The target was an Fe-S metabolism associated domain-containing protein from Pseudomonadota, possibly a single domain of it: METFSIDYPRVVETFEFLQDWDARYHFITELGEKLENYPDEERIDLYLVPECMSTVYIRAIRGSGGFFTFRGDCDTSTVKGVVAILLAMFNGKTAQEIEEFDADAEFEKLGLFEHLSPSRHVGVYAMVQRVKRQVSAIELTQD

The starting binder was a nanobody: DVQLQASGGGSVQAGGSLRLSCVASQNIEDFIVMGWYRQVPGSQRERVALILSKSTVYAGSVEGRFTISRDNAKNSIYLQMNNLKPEDSAVYYCRALLDSSYWGQGTQVTVSS

Predicted structure:
């Protein structure tokens, strides 16, 4: 059985392995291609990240034990890879871990903000906030 | 435990060709990235070429002369080195990333003028 899970520590290690931005961009694109297909019925405003220039959807899913997984998609290959990295950062975490996680600091550490336009910085911040808002809303519906 | 065995080094005149091979002890489709590095005495290892699942990346000094390739059936990657120059003389190492980073043993390439 083929698994498509993306492990964030592995992403960090691979960035360090690659070192240059041409190689890193190829890797980012390949990460995006590994995202599972996003369901057409979930391409709705509820899951849209409207601050993004590209069309981005993100949905949080609460699993057993209170650990979250995510679906994500984007209509451009580089940004789809950024979505994949973002989902890897949050995948398998509890709501508290997600709230406490500083994804913006991780993107800065990877050097991604230096290689994104200012409008894409706004989009990344919006994606992080969308994840945290969805998770918080889902947790409020639990007993 | 991952083992990488590099081979194919040797001595050649400038303008000649060599092909390096690196055989992995397990299925190379599982590796995130593989590649070749080289080192001259007194210097750090430098990257020569990388191969990802769909992409290849080359150092500028070898682009157009060297080609990295993969043969999944033989659990191997290769470095075809054409139009060799004396400055290509080095110990060549293969490297792979899976659960951690692994290095193969070096193979010496010597290019005479």
């Amino acid at each position: 059985m083929e698994t498509f899970s993306i492990d964030y520590p592995r992403v960090v290690e691979t960035f360090e392995f690659l070192q240059d931005w041409d190689a890193r961009y190829h890797f980012i694109t390949e990460l995006g291609e590994k995202l599972e297909n996003y369901p057409d019925e979930e391409r709705i405003d509820l899951y849209l990240v409207p601050e993004c220039m590209s069309t981005v959807y993100i949905r949080a899913i609460r699993g057993s034990g209170g650990f979250f997984t995510f679906r994500g998609d984007c209509d451009t290959s580089t940004v789809k890879g950024v979505v994949a990295i973002l989902l890897a950062m949050f995948n398998g975490k509890t709501a508290q871990e997600i709230e406490e996680f500083d994804a913006d600091a991780e993107f800065e550490k990877l050097g991604l903000f230096e290689h994104l336009s200012p409008s894409r910085h706004v989009g990344v911040y919006a994606m992080v906030q969308r994840v945290k808002r969805q998770v918080s809303a889902i947790e409020l519906t639990q007993d | 435990d991952v083992q990488l065995q590099a081979s194919g080094g040797g001595s050649v005149q400038a303008g000649g060709s060599l092909r390096l091979s690196c055989v992995a002890s397990q299925n190379i489709e599982d590796f995130i990235v593989m590649g070749w590095y080289r080192q001259v005495p007194g210097s750090q290892r430098e990257r020569v070429a990388l191969i990802l699942s769909k992409s290849t990346v080359y150092a500028g000094s070898v682009e157009g002369r060297f080609t990295i390739s993969r043969d999944n059936a033989k659990n191997s990657i290769y470095l075809q080195m054409n139009n060799l120059k004396p400055e290509d003389s080095a110990v060549y190492y293969c490297r792979a990333l899976l659960d951690s980073s692994y290095w193969g043993q070096g193979t010496q390439v010597t290019v005479s003028s």

Residues are numbered sequentially along each chain, without an antibody scheme. Every structure and every effect on binding described here was computed by a prediction model, and none was measured.

The site was mostly helical, with nonpolar target residues such as Phe17, Leu18 and Phe27 alongside the acidic Asp20, Glu30 and Glu33. The nanobody's CDR1 and CDR3 loops gathered around target Phe17, while CDR2 lay against target His26, Phe27 and Glu30 and hydrogen bonded to the glutamate. From the framework, binder Arg47 formed a salt bridge with target Asp20.

## Variant 1: S53G

Replacing Ser53 in CDR2 with glycine made predicted binding far weaker. The serine had hydrogen bonded to target Glu30 through both its backbone and its side chain, whereas the glycine variant could not be placed reliably on the target. Glycine removes the side chain and frees the backbone, so the loop may have become too loose to hold its shape. The starting sequence remained the working design.

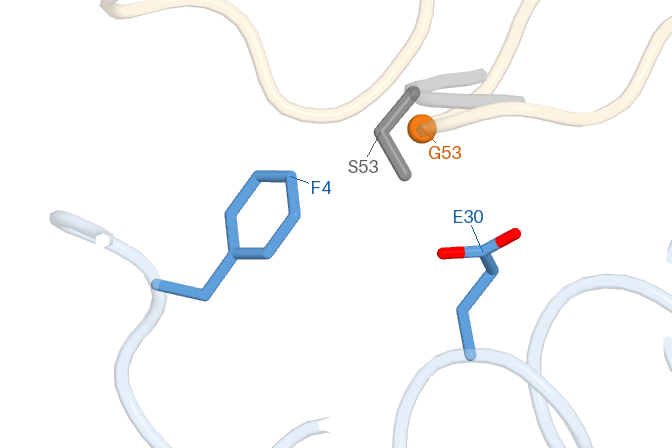
S53G is shown with target Phe4 and Glu30, with the old side chain in gray, the new one in orange and target residues in blue. Each close-up shows one of several predicted models, with close polar atoms joined by dashes; the discussion ignores those that don't recur across predictions.

## Variant 2: S53E

Glutamate at the same position ranked better. Binder Glu53 kept the backbone hydrogen bond to target Glu30, gave up the serine's side-chain bond and formed a salt bridge with target Lys34. That attraction plausibly offset the cost of placing a negative charge near Glu30. S53E became part of the working design.

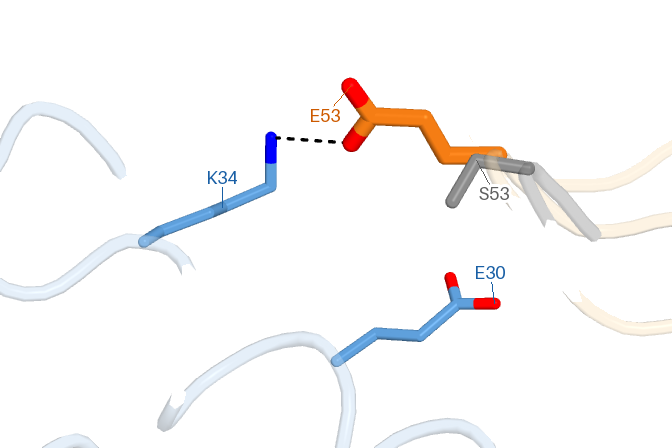
S53E is shown with target Glu30 and Lys34.

## Variant 3: A96V

In CDR3, A96V was predicted to be harmless but brought no gain. Alanine only grazed target Phe17, and the bulkier valine did the same, so its extra nonpolar surface apparently went unused. The binder kept Ala96.

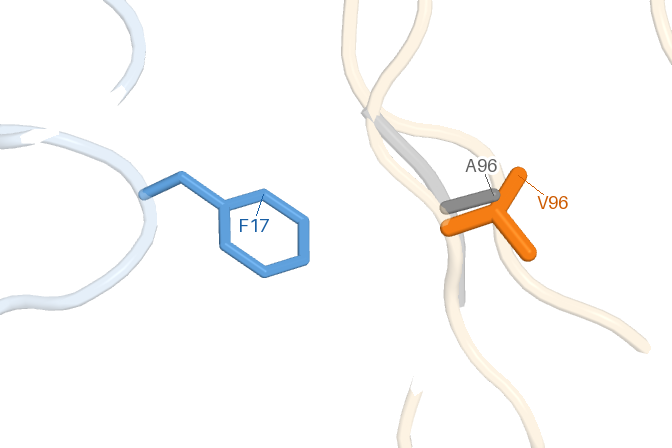
A96V appears beside target Phe17.

## Variant 4: R95L

Next door in CDR3, R95L lowered predicted affinity. Arginine and leucine both rested against target Phe17, so the contacts alone did not explain the drop. Arginine's longer reach or its flat, charged tip may have suited the aromatic ring better than a branched hydrocarbon did. The mutation was dropped.

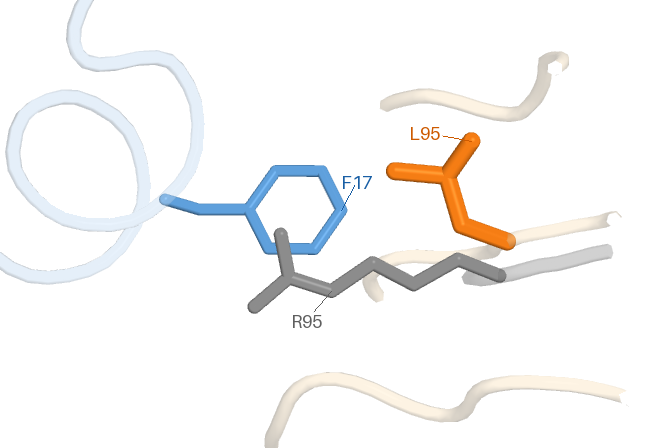
R95L is drawn with target Phe17.

## Variant 5: V33P

With proline in place of Val33 in CDR1, the nanobody was predicted to bind more tightly. Valine had touched target Phe17 and Leu18, while proline touched only Phe17. Other binder residues took up Leu18: Arg47 hydrogen bonded to its backbone and Leu50 settled against it. Meanwhile, binder Val57 lost contact with target Ala23, and binder Ser101 with target Phe17.

Proline is compact and nonpolar, and its ring restricts the backbone, which may have held CDR1 in a favorable shape. V33P joined S53E in the working design.

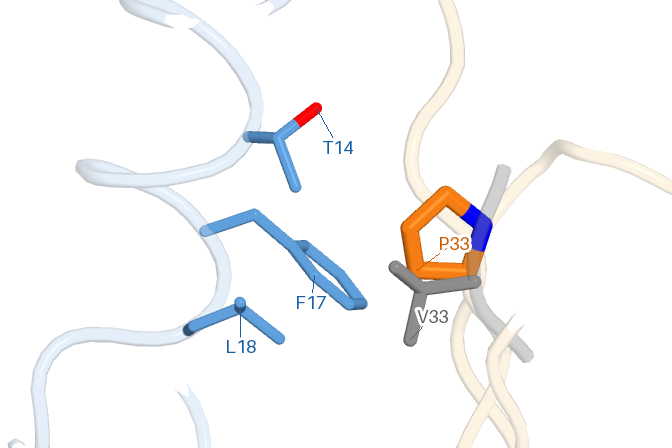
V33P is shown among target Thr14, Phe17 and Leu18.

## Variant 6: V57K

The CDR2 mutation V57K ranked far worse and was discarded. Valine had been lying against target His26, and with lysine there was no dependable bound arrangement. Although the site carried several acidic residues, a long, charged side chain probably fitted poorly in a spot that had held a short, nonpolar one.

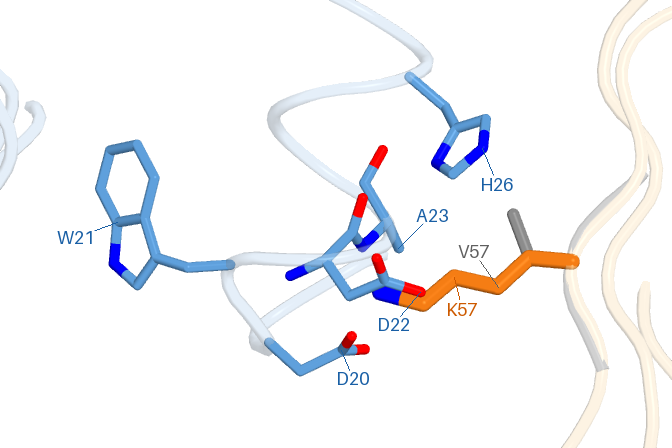
The V57K variant is laid onto the earlier design's pose, with target Asp20, Trp21, Asp22, Ala23 and His26.

## Variant 7: P33R

Predicted binding was far weaker when binder Pro33 became arginine. Proline had sat against target Phe17, but the variant's position on the target was too uncertain for its contacts to be trusted. Added bulk, added charge and a less constrained backbone could each have contributed. Proline stayed.

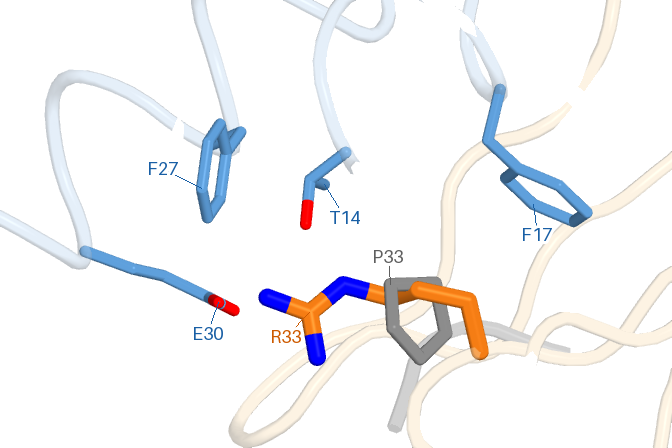
P33R is shown with target Thr14, Phe17, Phe27 and Glu30.

## Variant 8: E53R

Reversing a CDR2 charge with E53R was predicted to be very harmful. Glutamate had paired with target Lys34 while its backbone held target Glu30, and the arginine variant found no convincing placement. Arginine might look like a natural partner for Glu30, but its size or repulsion from Lys34 may have outweighed that attraction. The working design kept Glu53.

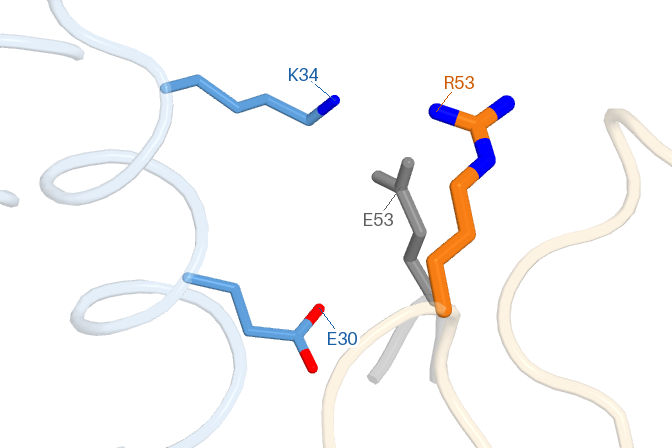
The E53R variant is laid onto the earlier design's pose, with target Glu30 and Lys34.

## Variant 9: F31M

F31M, in CDR1, ranked about the same as the working design. Both side chains merely brushed target Arg10, suggesting that the aromatic ring did little at the interface. Elsewhere, binder Pro33 picked up target Thr14 and Leu18, binder Leu97 reached Arg10, and binder Ser55 let go of target His26. These shifts brought no net benefit, and Phe31 was retained.

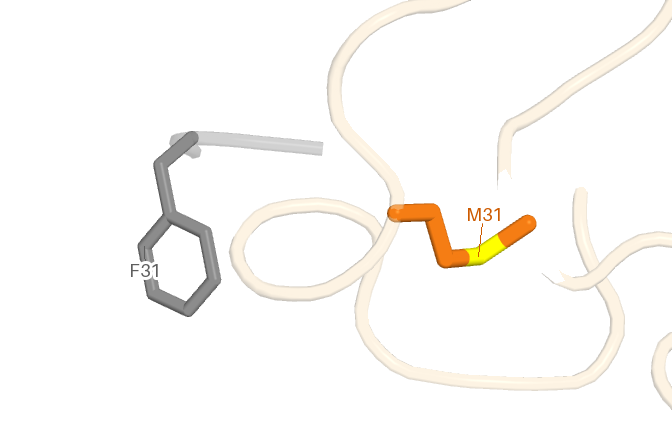
F31M is shown with the old binder laid onto the new pose and no target residue close enough to draw.

## Variant 10: I32N

Exchanging binder Ile32 for the polar asparagine left predicted affinity essentially unchanged. Each made only glancing contact with target Arg10, although binder Leu97 again gained contact with that arginine. Tolerance of such different chemistry suggested that little depended on the side chain at position 32. The mutation was not carried forward.

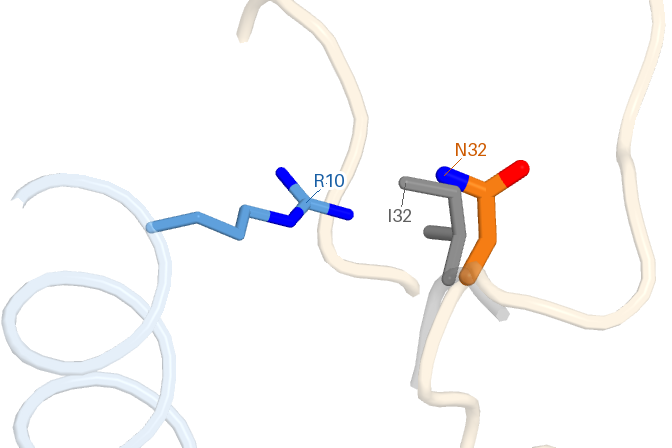
I32N appears with target Arg10.

## Variant 11: S55D

In CDR2, S55D made no appreciable difference to predicted binding. Serine had touched target His26 and Glu30, hydrogen bonding to the latter through backbone and side chain. Aspartate kept the backbone bond and the packing against Glu30, and it formed a hydrogen bond to His26. It also replaced the side-chain bond to Glu30 with a close approach of like charges, so gain and cost may have canceled. Ser55 stayed.

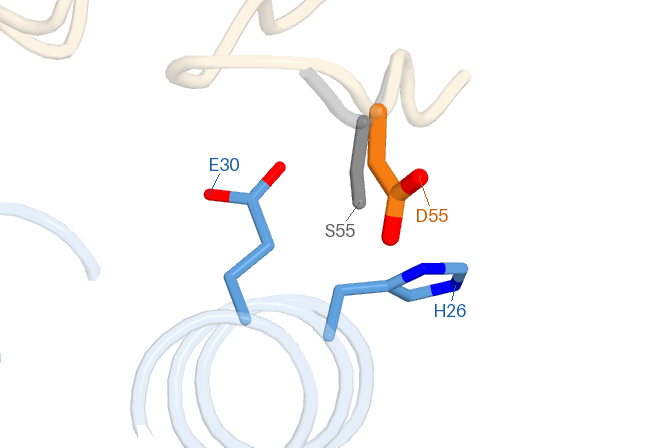
S55D is drawn with target His26 and Glu30.

## Variant 12: P33Q

With glutamine at binder position 33, the design was predicted to bind more weakly. The nanobody adopted a different pose, in which proline's contact with target Phe17 gave way to a hydrogen bond from glutamine to target Arg130, outside the original site. A longer, polar side chain seemed unable to support the earlier arrangement, and the mutation was set aside.

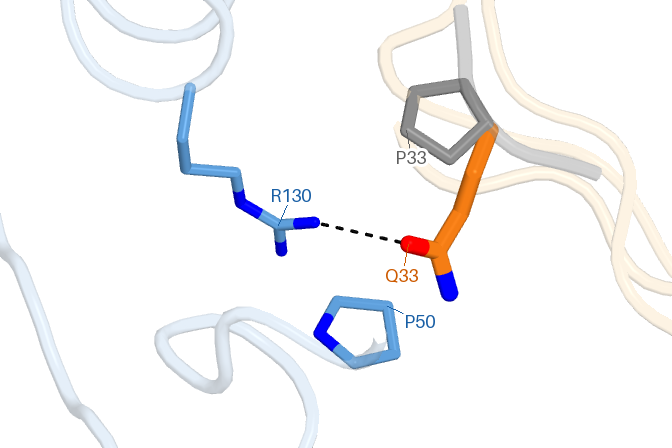
P33Q is shown with target Pro50 and Arg130, with the old binder laid onto the new pose.

## Variant 13: L98K

The CDR3 mutation L98K raised predicted affinity. Leucine had made no consistent contact with the target, whereas Lys98 hydrogen bonded to target Arg10 through its backbone. The backbone of binder Ile32 also bonded to Arg10, binder Pro33 gained target Thr14, and binder Arg47 formed a salt bridge with target Asp22. In exchange, binder Arg47 and Leu50 released target Leu18, and binder Ser55 left target His26.

The lysine made no salt bridge of its own, so its benefit may have been indirect, through a small resettling of the loops or a better charge match to an acidic site. The working design now carried V33P/S53E/L98K.

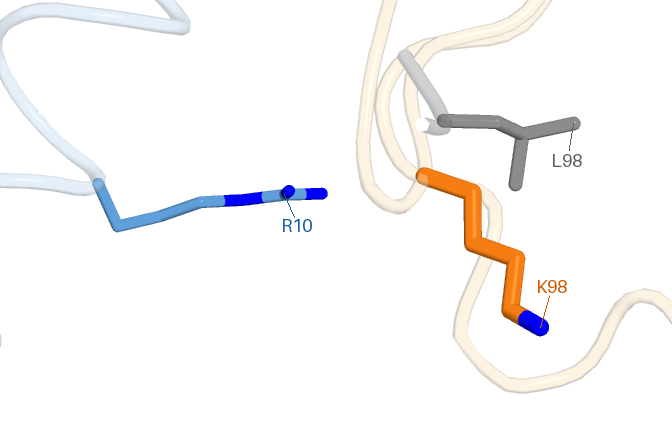
L98K is shown beside target Arg10.

## Variant 14: L97S

Shortening Leu97 in CDR3 to serine ranked worse. Leucine had spread across target Arg10, Glu13, Thr14 and Phe17. Serine preserved the backbone hydrogen bond to Arg10 but packed only against Phe17. A new bond from the backbone of binder Asp30 to Arg10 apparently could not make up for the missing nonpolar surface, and leucine was kept.

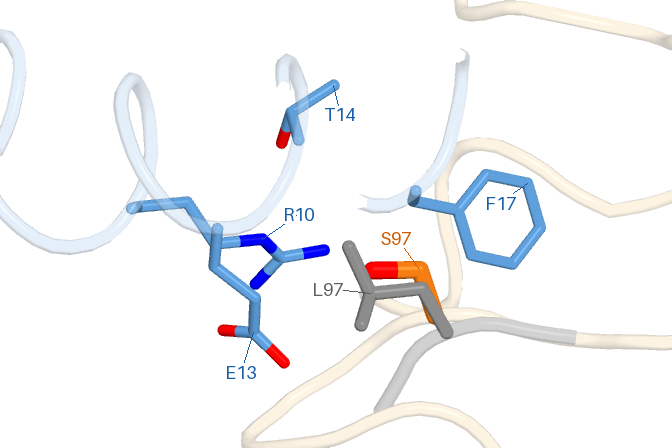
L97S appears with target Arg10, Glu13, Thr14 and Phe17.

## Variant 15: E53S

Returning binder position 53 to serine left predicted binding about level. The salt bridge to target Lys34 disappeared, but so did the like-charge approach to target Glu30, and the side-chain hydrogen bond to Glu30 came back. Glutamate's earlier advantage therefore seemed to depend on context, since with Pro33 and Lys98 in the binder either residue served. Glu53 remained in the working design.

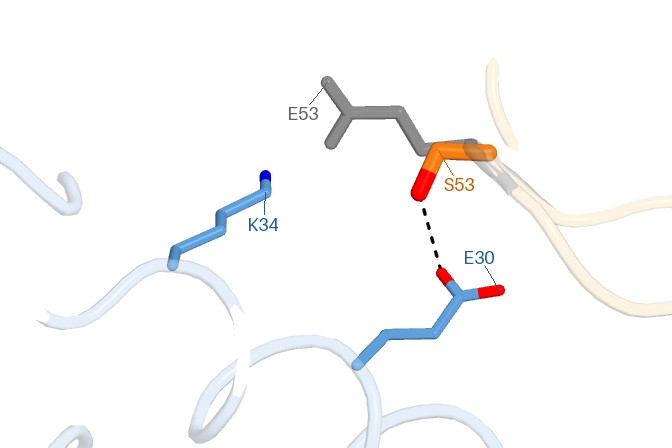
E53S is drawn with target Glu30 and Lys34.

## Variant 16: P33S

Serine in place of binder Pro33 ranked far worse. It still touched target Phe17 but no longer reached Thr14. The backbones of binder Ile32 and Leu97 both lost their hydrogen bonds to target Arg10, and Ile32 took over from Leu97 in packing against that residue. Because serine is small, bulk alone could not explain the sensitivity of this position. Proline's rigid, nonpolar ring more likely helped to position the surrounding contacts, and it was retained.

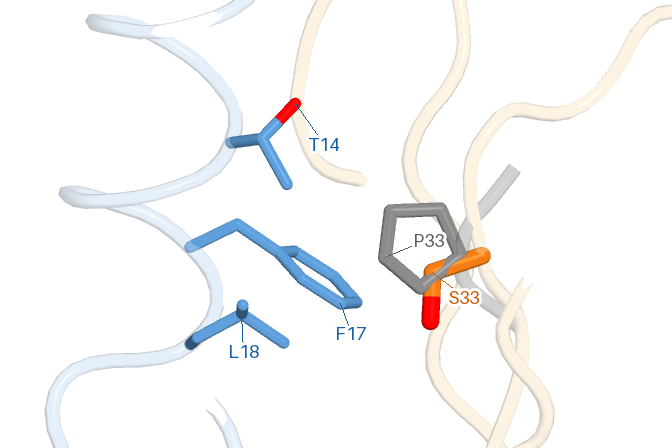
P33S is shown among target Thr14, Phe17 and Leu18.

## Variant 17: R95P

Predicted affinity was far lower with R95P in CDR3. In the working design, arginine both lay against target Phe17 and hydrogen bonded to its backbone, and proline kept only the packing. Binder Ile32 and Leu97 also lost their backbone bonds to target Arg10, and binder Val57 left target Ala23. Proline cannot donate a hydrogen bond and may also have distorted the base of the loop. Arg95 stayed.

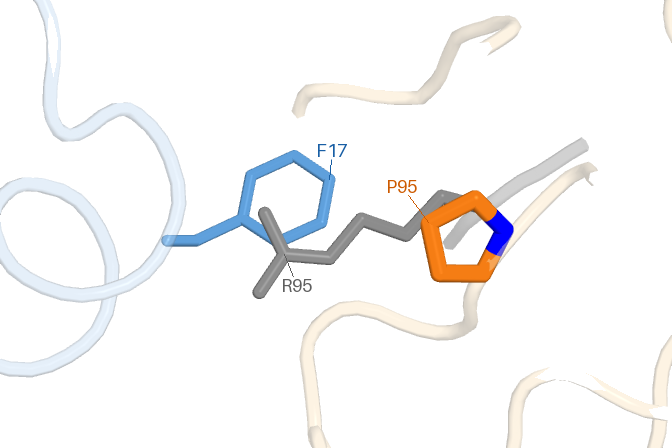
R95P appears beside target Phe17.

## Variant 18: I32M

The CDR1 mutation I32M was predicted to be neutral. Methionine made the same backbone hydrogen bond to target Arg10 as isoleucine had. Together with the asparagine result, this suggested a position where side-chain identity mattered little. The working design was left as it was.

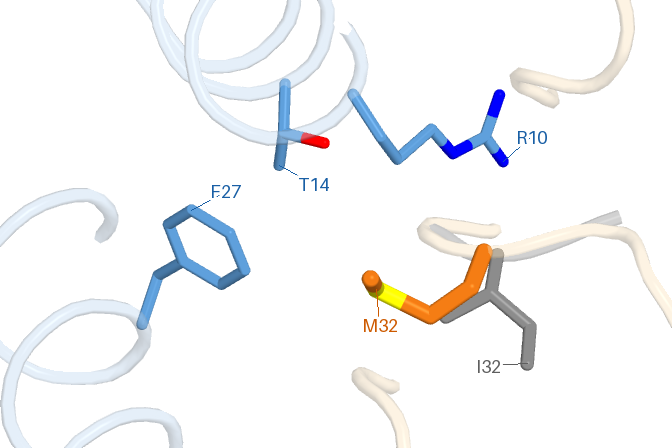
I32M is drawn with target Arg10, Thr14 and Phe27.

## The final design

The best design was V33P/S53E/L98K, which ranked far better than the starting nanobody and had a confidently predicted interface.

Its sequence was: DVQLQASGGGSVQAGGSLRLSCVASQNIEDFIPMGWYRQVPGSQRERVALILEKSTVYAGSVEGRFTISRDNAKNSIYLQMNNLKPEDSAVYYCRALKDSSYWGQGTQVTVSS

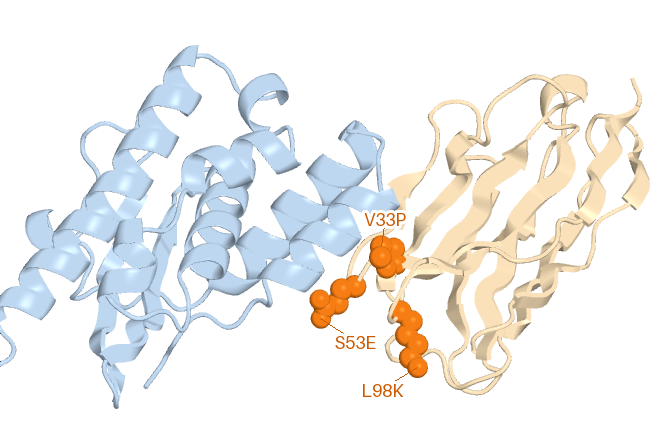
The whole final complex is shown with the target in pale blue, the binder in pale orange and the side chains of V33P/S53E/L98K as orange spheres.

## What this target wants

Around target Thr14 and Phe17, the predictions favored a rigid, compact proline at binder position 33 and a sizeable nonpolar side chain, leucine, at 97. At 95 they preferred arginine, which could both lie against Phe17 and bond to its backbone. Target Arg10 was held by the backbones of binder residues 32, 97 and 98, with lysine preferred over leucine at 98.

Across the rest of the site, the favored design held target Glu30 with the backbone of binder residues 53 to 55. Position 53 suited either glutamate, paired with target Lys34, or serine, bonded to Glu30, and position 57 suited a small, nonpolar valine against target Ala23 and His26. Binder Leu52 covered target His26, Phe27 and Glu30, and binder Arg47 paired with target Asp20 and Asp22, though neither position was tested by mutation.

The substitutions tried at binder positions 31, 32, 55 and 96 were tolerated without gain. The predictions argued against glycine or arginine at 53, lysine at 57, polar or charged residues at 33, leucine or proline at 95, and serine at 97.